Q: A tryptophan sits in a loop at the edge of this binding site, beside helices bearing leucines and charged side chains. It belongs to the target, shikimate kinase from a Chloroflexota bacterium.

The target sequence is: MDACRVILIGMMGSGKSTIGRLLSEATGWPYVDNDELVQQAHGKTSRQLLAVRGEEAMRAAESQALKRGLEVPEPTIIGAAAGTILDATNRERLRNGGIVAYLRADAATLEARAAGGDHRPWLDGADSSWIREAVERREPLYESVADITVDTGSSSAEAVADELGRWLLDHASCRGRAGPEANPVGPVTWEPPSGRSSATSGSQLTDEEPDPGRLVGP

The starting design, a three-helix minibinder, is: MSWRELLERFRRVFRRSGPFIFALAYHNNRRELEEIAREGGEEGRRAVREVREMLRESRRRIRRRRRRR

Here is the predicted structure of the unmutated complex.
Amino acid sequence: MDACRVILIGMMGSGKSTIGRLLSEATGWPYVDNDELVQQAHGKTSRQLLAVRGEEAMRAAESQALKRGLEVPEPTIIGAAAGTILDATNRERLRNGGIVAYLRADAATLEARAAGGDHRPWLDGADSSWIREAVERREPLYESVADITVDTGSSSAEAVADELGRWLLDHASCRGRAGPEANPVGPVTWEPPSGRSSATSGSQLTDEEPDPGRLVGP
Amino acid sequence: MSWRELLERFRRVFRRSGPFIFALAYHNNRRELEEIAREGGEEGRRAVREVREMLRESRRRIRRRRRRR
Repeated sequence: MDACRVILIGMMGSGKSTIGRLLSEATGWPYVDNDELVQQAHGKTSRQLLAVRGEEAMRAAESQALKRGLEVPEPTIIGAAAGTILDATNRERLRNGGIVAYLRADAATLEARAAGGDHRPWLDGADSSWIREAVERREPLYESVADITVDTGSSSAEAVADELGRWLLDHASCRGRAGPEANPVGPVTWEPPSGRSSATSGSQLTDEEPDPGRLVGP
Repeated sequence: MSWRELLERFRRVFRRSGPFIFALAYHNNRRELEEIAREGGEEGRRAVREVREMLRESRRRIRRRRRRR
């Protein structure tokens, strides 16, 4: 049986929470936000843990939130904390945990959302070069575990969610056990088999958590 | 969830979302819709017919997107 779990990964500001909640509304599957799991377990956000207990403690808390989210019974939709990708053990957990969707936003998009963000003080305190460096460093890591990549910079949240819906219909069925070649509609014409893919994304998705991981990133 | 609540969720998804998301929602609730059609009386059968009409429209939109421009 294939796992019936969708794991959203990507930088802070990429739209994980908004897209995850749209998918959750349509499917009826719970949305499990790993940043909330950190807060439940520690009484503190990731930024607060960084400030009080240092980077190692923050990353350990994020890793444990990923492990705990993966234990929630399927079907589920998980939003992984942005920095969990930096750890090789977490990358292996992602590869084995379900269907991994990378919500990609390039540095220019993230910078624009930060510049227009009214309630993002951690972005205001961060150098714009930090955002570019983080995207460059993390992009290959996100792609190394992703089953699908969807660009979120220029499409509405609804369009991004619908592209994920398309991929899920073609490749996975958590309730029908159709497996990786699910064909719920049937092709009208020839279409290439999906692998990892890019899509245009919605641009007003700036309602990510206000957790400012400004020193080591979110 | 009552069948009335499920129908209203399908109506919201149909209005607010694209056709692939609607089709996914239908798949995830296929067994419940079948039960409502069998056991929900005339109102239940009517509700299921409405959802299936939405699915047919979503499938037409999907076919247009997958064909030529």

How do the two meet?

A: Binder helix 1 lies against target E25 and A26. Helix 2 runs from target D162 past L169 to that tryptophan, W29, while helix 3 offers arginines to target D162 and D170. All structures and outcomes here come from computation, not from experiment. Each round alters the baseline, meaning the best design so far.

Q: What does R69->E do at the binder's C-terminus?

A: It is expected to help, and it joins the baseline. R69 has no lasting contact with the target, whereas glutamate forms a salt bridge with target R166. The arginine-rich end of the binder probably benefits from offering an opposite charge there.

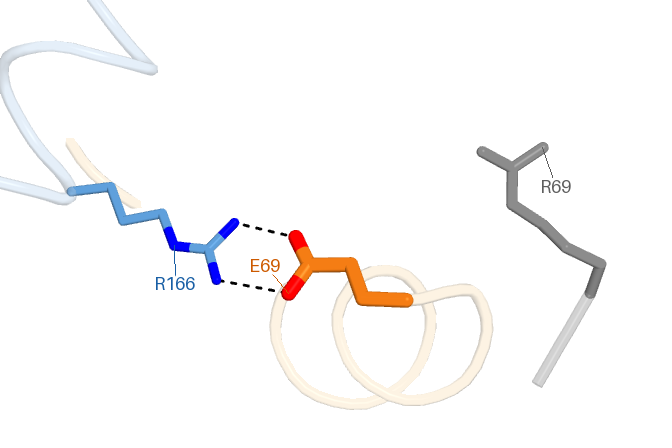
R69->E near target R166, with the old binder overlaid on the new pose, the old side chain gray, the new one orange and target residues blue. Only one of the repeated predictions is pictured each time, with dashes for its possible hydrogen bonds; a bond that most other predictions lack is treated as absent in the text.

Q: How does N28->G fare in helix 2?

A: It ranks lower and is dropped. The asparagine rests against target W29 and R177 and hydrogen-bonds to the backbone of G176 and R177. Glycine only grazes W29, the binder shifts, and its R12 loses a salt bridge to target E25. Having no side chain may cost both packing and helix stability.

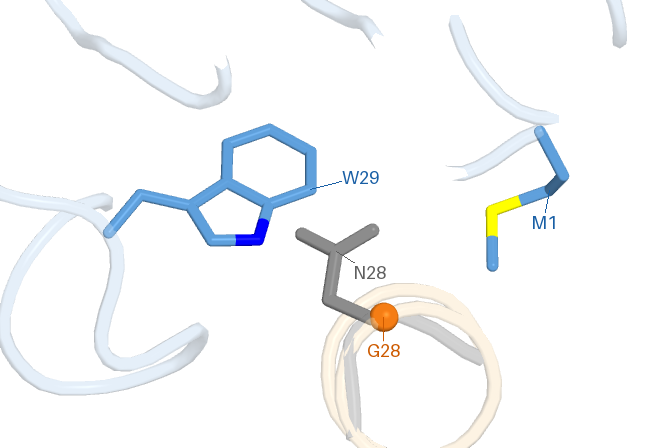
N28->G with target M1 and W29.

Q: And L24->F, in the same helix?

A: This is predicted to be advantageous and is carried forward. Leucine sits against target T27, L168 and L169; phenylalanine keeps those partners and reaches W29 as well. The larger ring seems to fill this mostly hydrophobic patch better, even though binder I21 leaves target A161 and binder N28 loses its bond to G176.

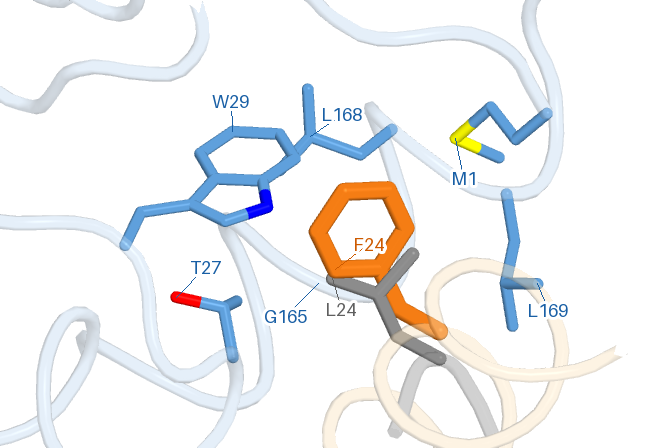
L24->F among target T27, W29, L168 and L169.

Q: What about V13->F in helix 1?

A: It is inferior by the score, so valine stays. Both side chains lie against target A26, and the contacts offer no clear explanation. Perhaps the ring adds bulk where there is nothing further to reach.

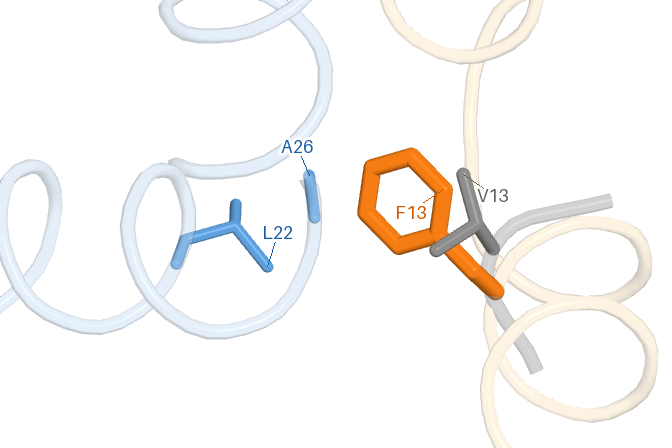
V13->F beside target L22 and A26.

Q: What comes of R66->N + E69->W, at the end of helix 3 and just beyond?

A: The pair is predicted to be very damaging and is discarded. R66, although close to the like-charged target R166, makes a salt bridge with target D170, and E69 makes one with R166. Both bridges vanish and the binder moves, leaving the new residues brushing V188, S194 and S197 in the target's tail. Lost charge pairing is a plausible cause, but neither substitution can be blamed separately.

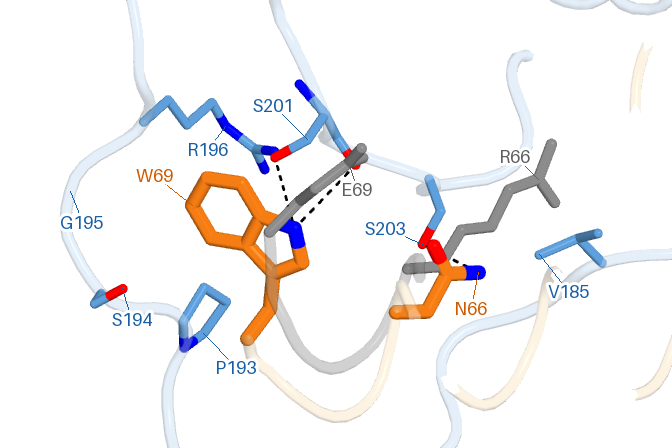
R66->N + E69->W with target residues including V185, P193, S194 and R196.

Q: What happens with F20->T, early in helix 2?

A: The variant is expected to be a much weaker binder, and F20 remains. Phenylalanine lies across target D162 and R166, while its backbone hydrogen-bonds to D162. With threonine, no reliable binding arrangement emerges. A short, polar side chain presumably cannot replace the ring's broad cover of the target helix.

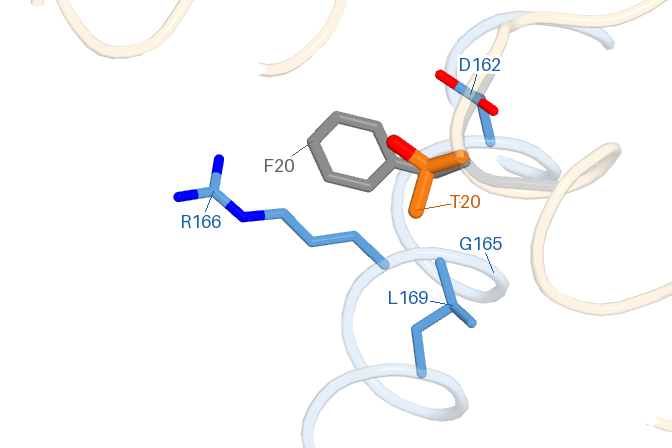
F20->T overlaid on the earlier pose, with target D162, G165, R166 and L169.

Q: How does H27->R, further along helix 2, compare?

A: It ranks higher and becomes part of the baseline. Histidine only skims target L169. Arginine lies along that leucine and hydrogen-bonds to the backbone of L168, L169 and A172. Carbonyl oxygens are exposed where a helix ends, and arginine's length and hydrogen-bond donors likely suit them.

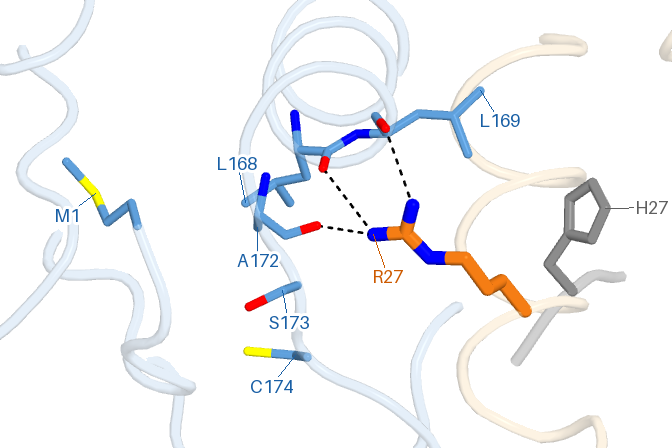
H27->R with target L168, L169, A172, S173 and C174.

Q: What about R12->Y + R27->M, in helices 1 and 2?

A: Together they are expected to hurt, so the baseline stands. Tyrosine still touches target E25 but cannot make the salt bridge that R12 does. Methionine gives up the bonds to the target backbone, making only glancing contact with L169 and G176, and the binder shifts. Either loss could account for the result.

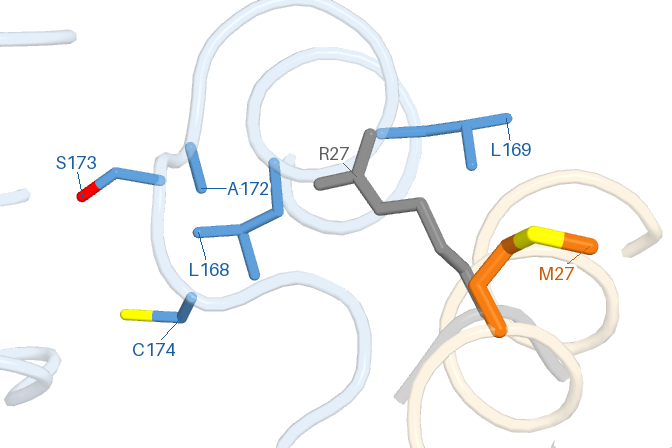
R27->M with target L168, L169, A172, S173 and C174.

Q: What does I62->V do in helix 3?

A: It ranks far lower and is rejected. Isoleucine only grazes target L169, and valine has no consistent contact. The binder also shifts, with its I21 no longer resting against target D162. So faint a contact hardly explains so large a drop; I62 may instead help hold the binder's own helices in place.

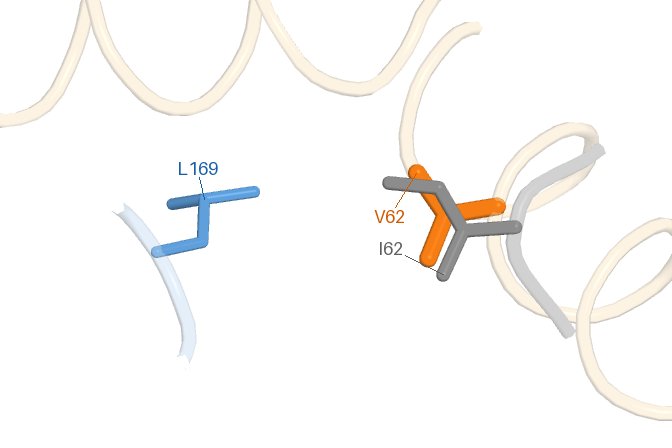
I62->V near target L169.

Q: And F24->G?

A: It is predicted to be severely damaging, so phenylalanine stays. The side chain that spans target T27, W29, L168 and L169 is gone, and the model finds no dependable placement for the binder. The order of phenylalanine over leucine over glycine suggests that filling this patch matters greatly.

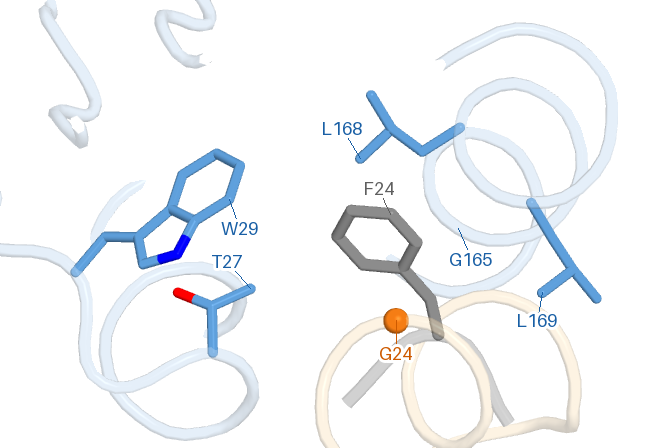
F24->G overlaid on the earlier pose, with target T27, W29, L168 and L169.

Q: How does its neighbour respond to A23->M?

A: That design is far inferior by the score and is set aside. Alanine and methionine both sit against target L169, but the surroundings change. Binder R27 loses its bond to the L169 backbone, and binder I21 trades target A26 and G165 for L23. The longer side chain probably crowds a close fit.

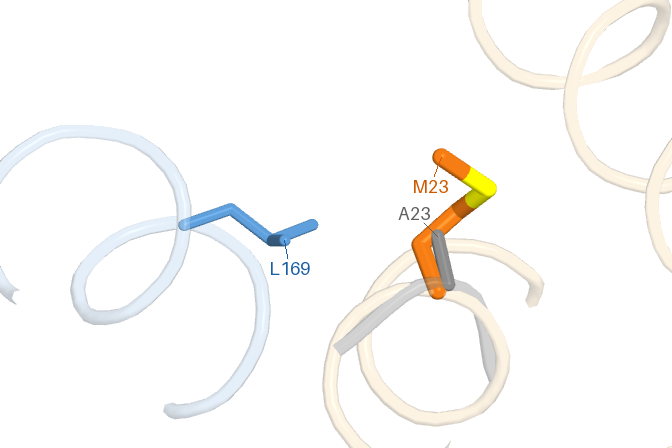
A23->M against target L169.

Q: What about R31->T, later in helix 2?

A: It is predicted to be tolerated, ranking about the same, and the baseline keeps arginine. R31 just brushes target A178, and threonine makes no lasting contact, consistent with a peripheral position. Binder R27 also loses its bond to target L168 and its packing against L169, so not every lost contact carries a visible cost.

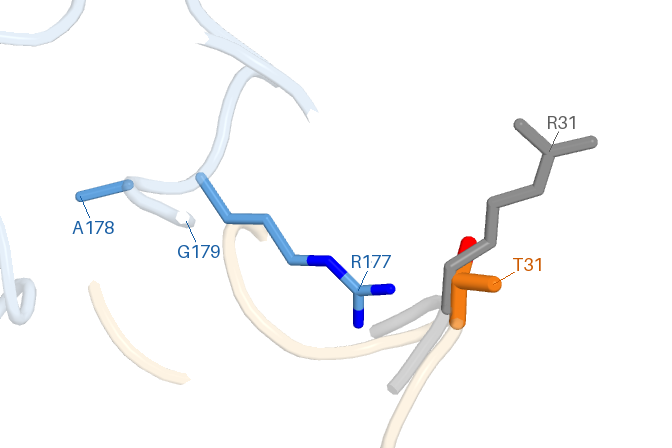
R31->T near target R177, A178 and G179.

Q: What follows from R9->N + A23->W, in helices 1 and 2?

A: A much weaker binder is expected, and neither substitution is kept. R9 rests against target E25, a contact asparagine loses. Tryptophan still meets target L169, but binder R27 loses its bonds to the backbone of L168, L169 and A172. This fits the crowding suspected with methionine at position 23, although R9->N may contribute.

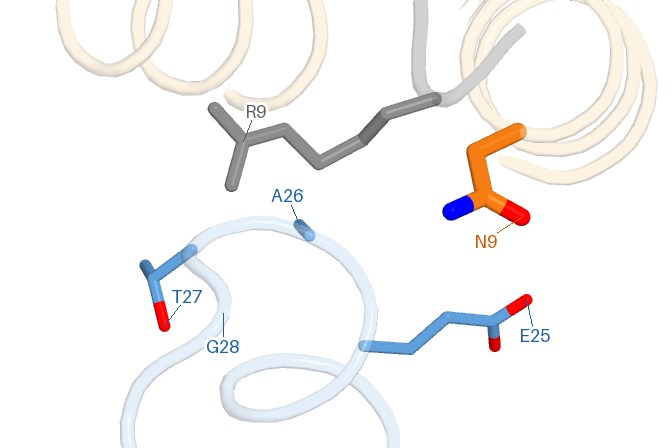
R9->N near target E25, A26, T27 and G28.

Q: And F20->Q + R27->L, both in helix 2?

A: This combination ranks far lower and goes no further. Glutamine keeps the backbone bond to target D162, adds another hydrogen bond to it and still touches R166, but loses G165. Leucine has no side-chain donors for the target backbone and only skims L169. Binder E69 also loses its salt bridge to R166. The added hydrogen bond apparently cannot offset these losses, though the blame cannot be divided.

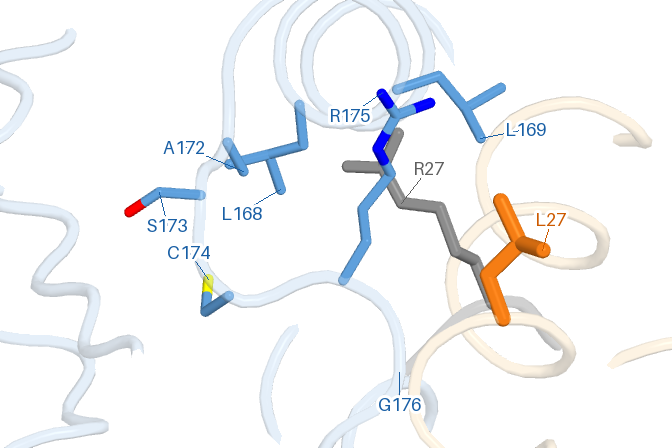
R27->L with target L168, L169, A172 and nearby loop residues.

Q: What does G18->R do in the loop before helix 2?

A: It is expected to hurt, so glycine is retained. Glycine is only fleetingly in contact with target D162; arginine settles against it without forming a salt bridge. The added contact does not explain the decline. Possibly the turn needs the backbone angles that glycine adopts easily.

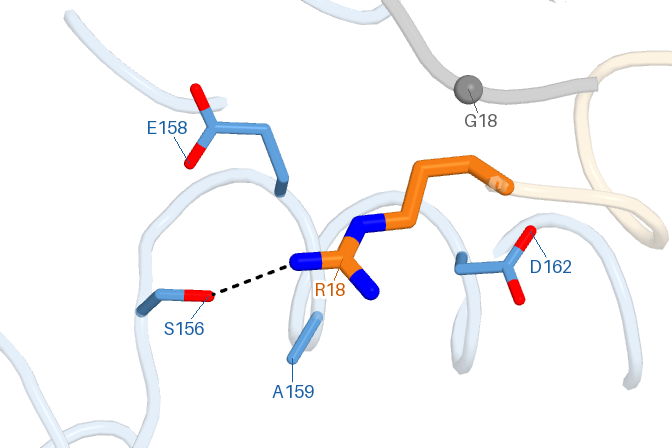
G18->R near target S156, E158, A159 and D162.

Q: How does N28->A + E35->R fare, both in helix 2?

A: It is superior by the score, and both substitutions enter the baseline. Here N28 hydrogen-bonds to target W29 and the backbone of T27. Alanine forfeits those bonds but stays against W29, while binder N29 takes up a bond to the T27 backbone. Position 35 has no lasting target contact before or after. Unlike glycine, alanine offers a methyl group and favors a helix, which may help, but the gain belongs to the pair.

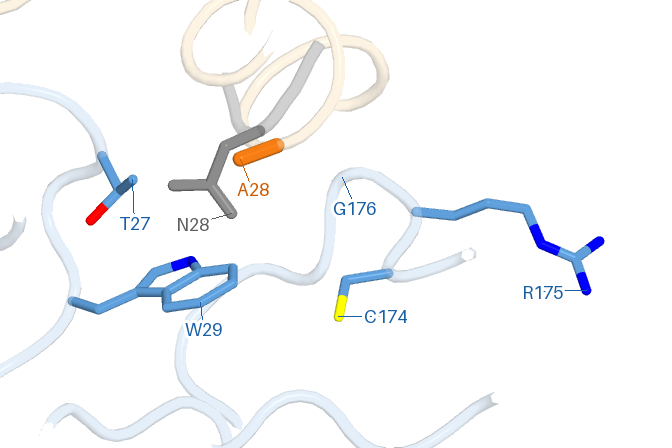
N28->A with target T27, W29, C174, R175 and G176.

Q: What about R9->K + R27->M?

A: These are predicted to be strongly damaging, leaving the baseline unchanged. Lysine keeps the positive charge but only brushes target E25 through G28, where arginine rests against E25. Methionine loses the bonds to the backbone of target L169 and A172 and just grazes L169. Every variant that replaces R27 ranks lower, which points to those bonds, although each carries a second substitution.

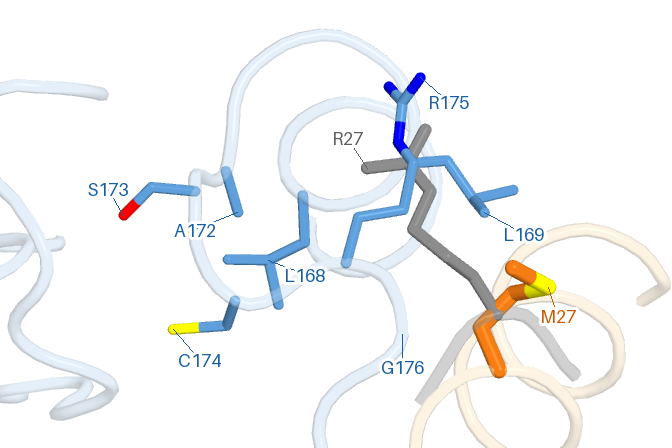
R27->M with target L168, L169, A172 and nearby loop residues.

Q: Which design is best overall?

A: The one carrying L24->F + H27->R + N28->A + E35->R + R69->E. It ranks far higher than the start, and its interface is predicted with confidence.

Its sequence is: MSWRELLERFRRVFRRSGPFIFAFAYRANRRELERIAREGGEEGRRAVREVREMLRESRRRIRRRRRRE

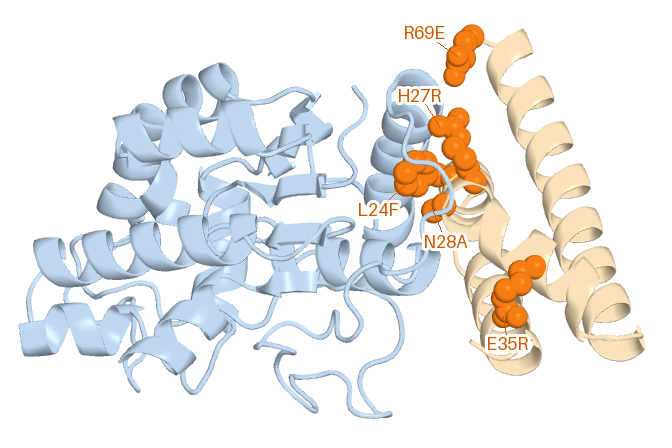
The whole final complex, with the target pale blue, the binder pale orange and side chains that differ from the start as orange spheres.

Q: What does this target want from a binder?

A: The predictions favor an interface built on binder helix 2. An aromatic ring at position 20 covers target D162, G165 and R166, with I21 alongside, and another at 24 fills the patch formed by target T27, W29, L168 and L169. Position 23 does best small, against L169. Arginine at 27 reaches the backbone where that target helix ends, and alanine at 28, seen only together with R35, sits against W29.

Around this core, the predictions favor complementary charges: binder R65 and R66 facing target D162 and D170, and E69 facing R166. They also favor keeping binder V13, G18 and I62, and, less certainly, arginines near target E25, while position 31 appears more forgiving. The things to avoid are stripping away the rings at 20 or 24, adding bulk at 13 or 23, placing glycine at 28, and probably giving up the hydrogen-bond donors at 27 or the salt bridges at the binder's C-terminal end.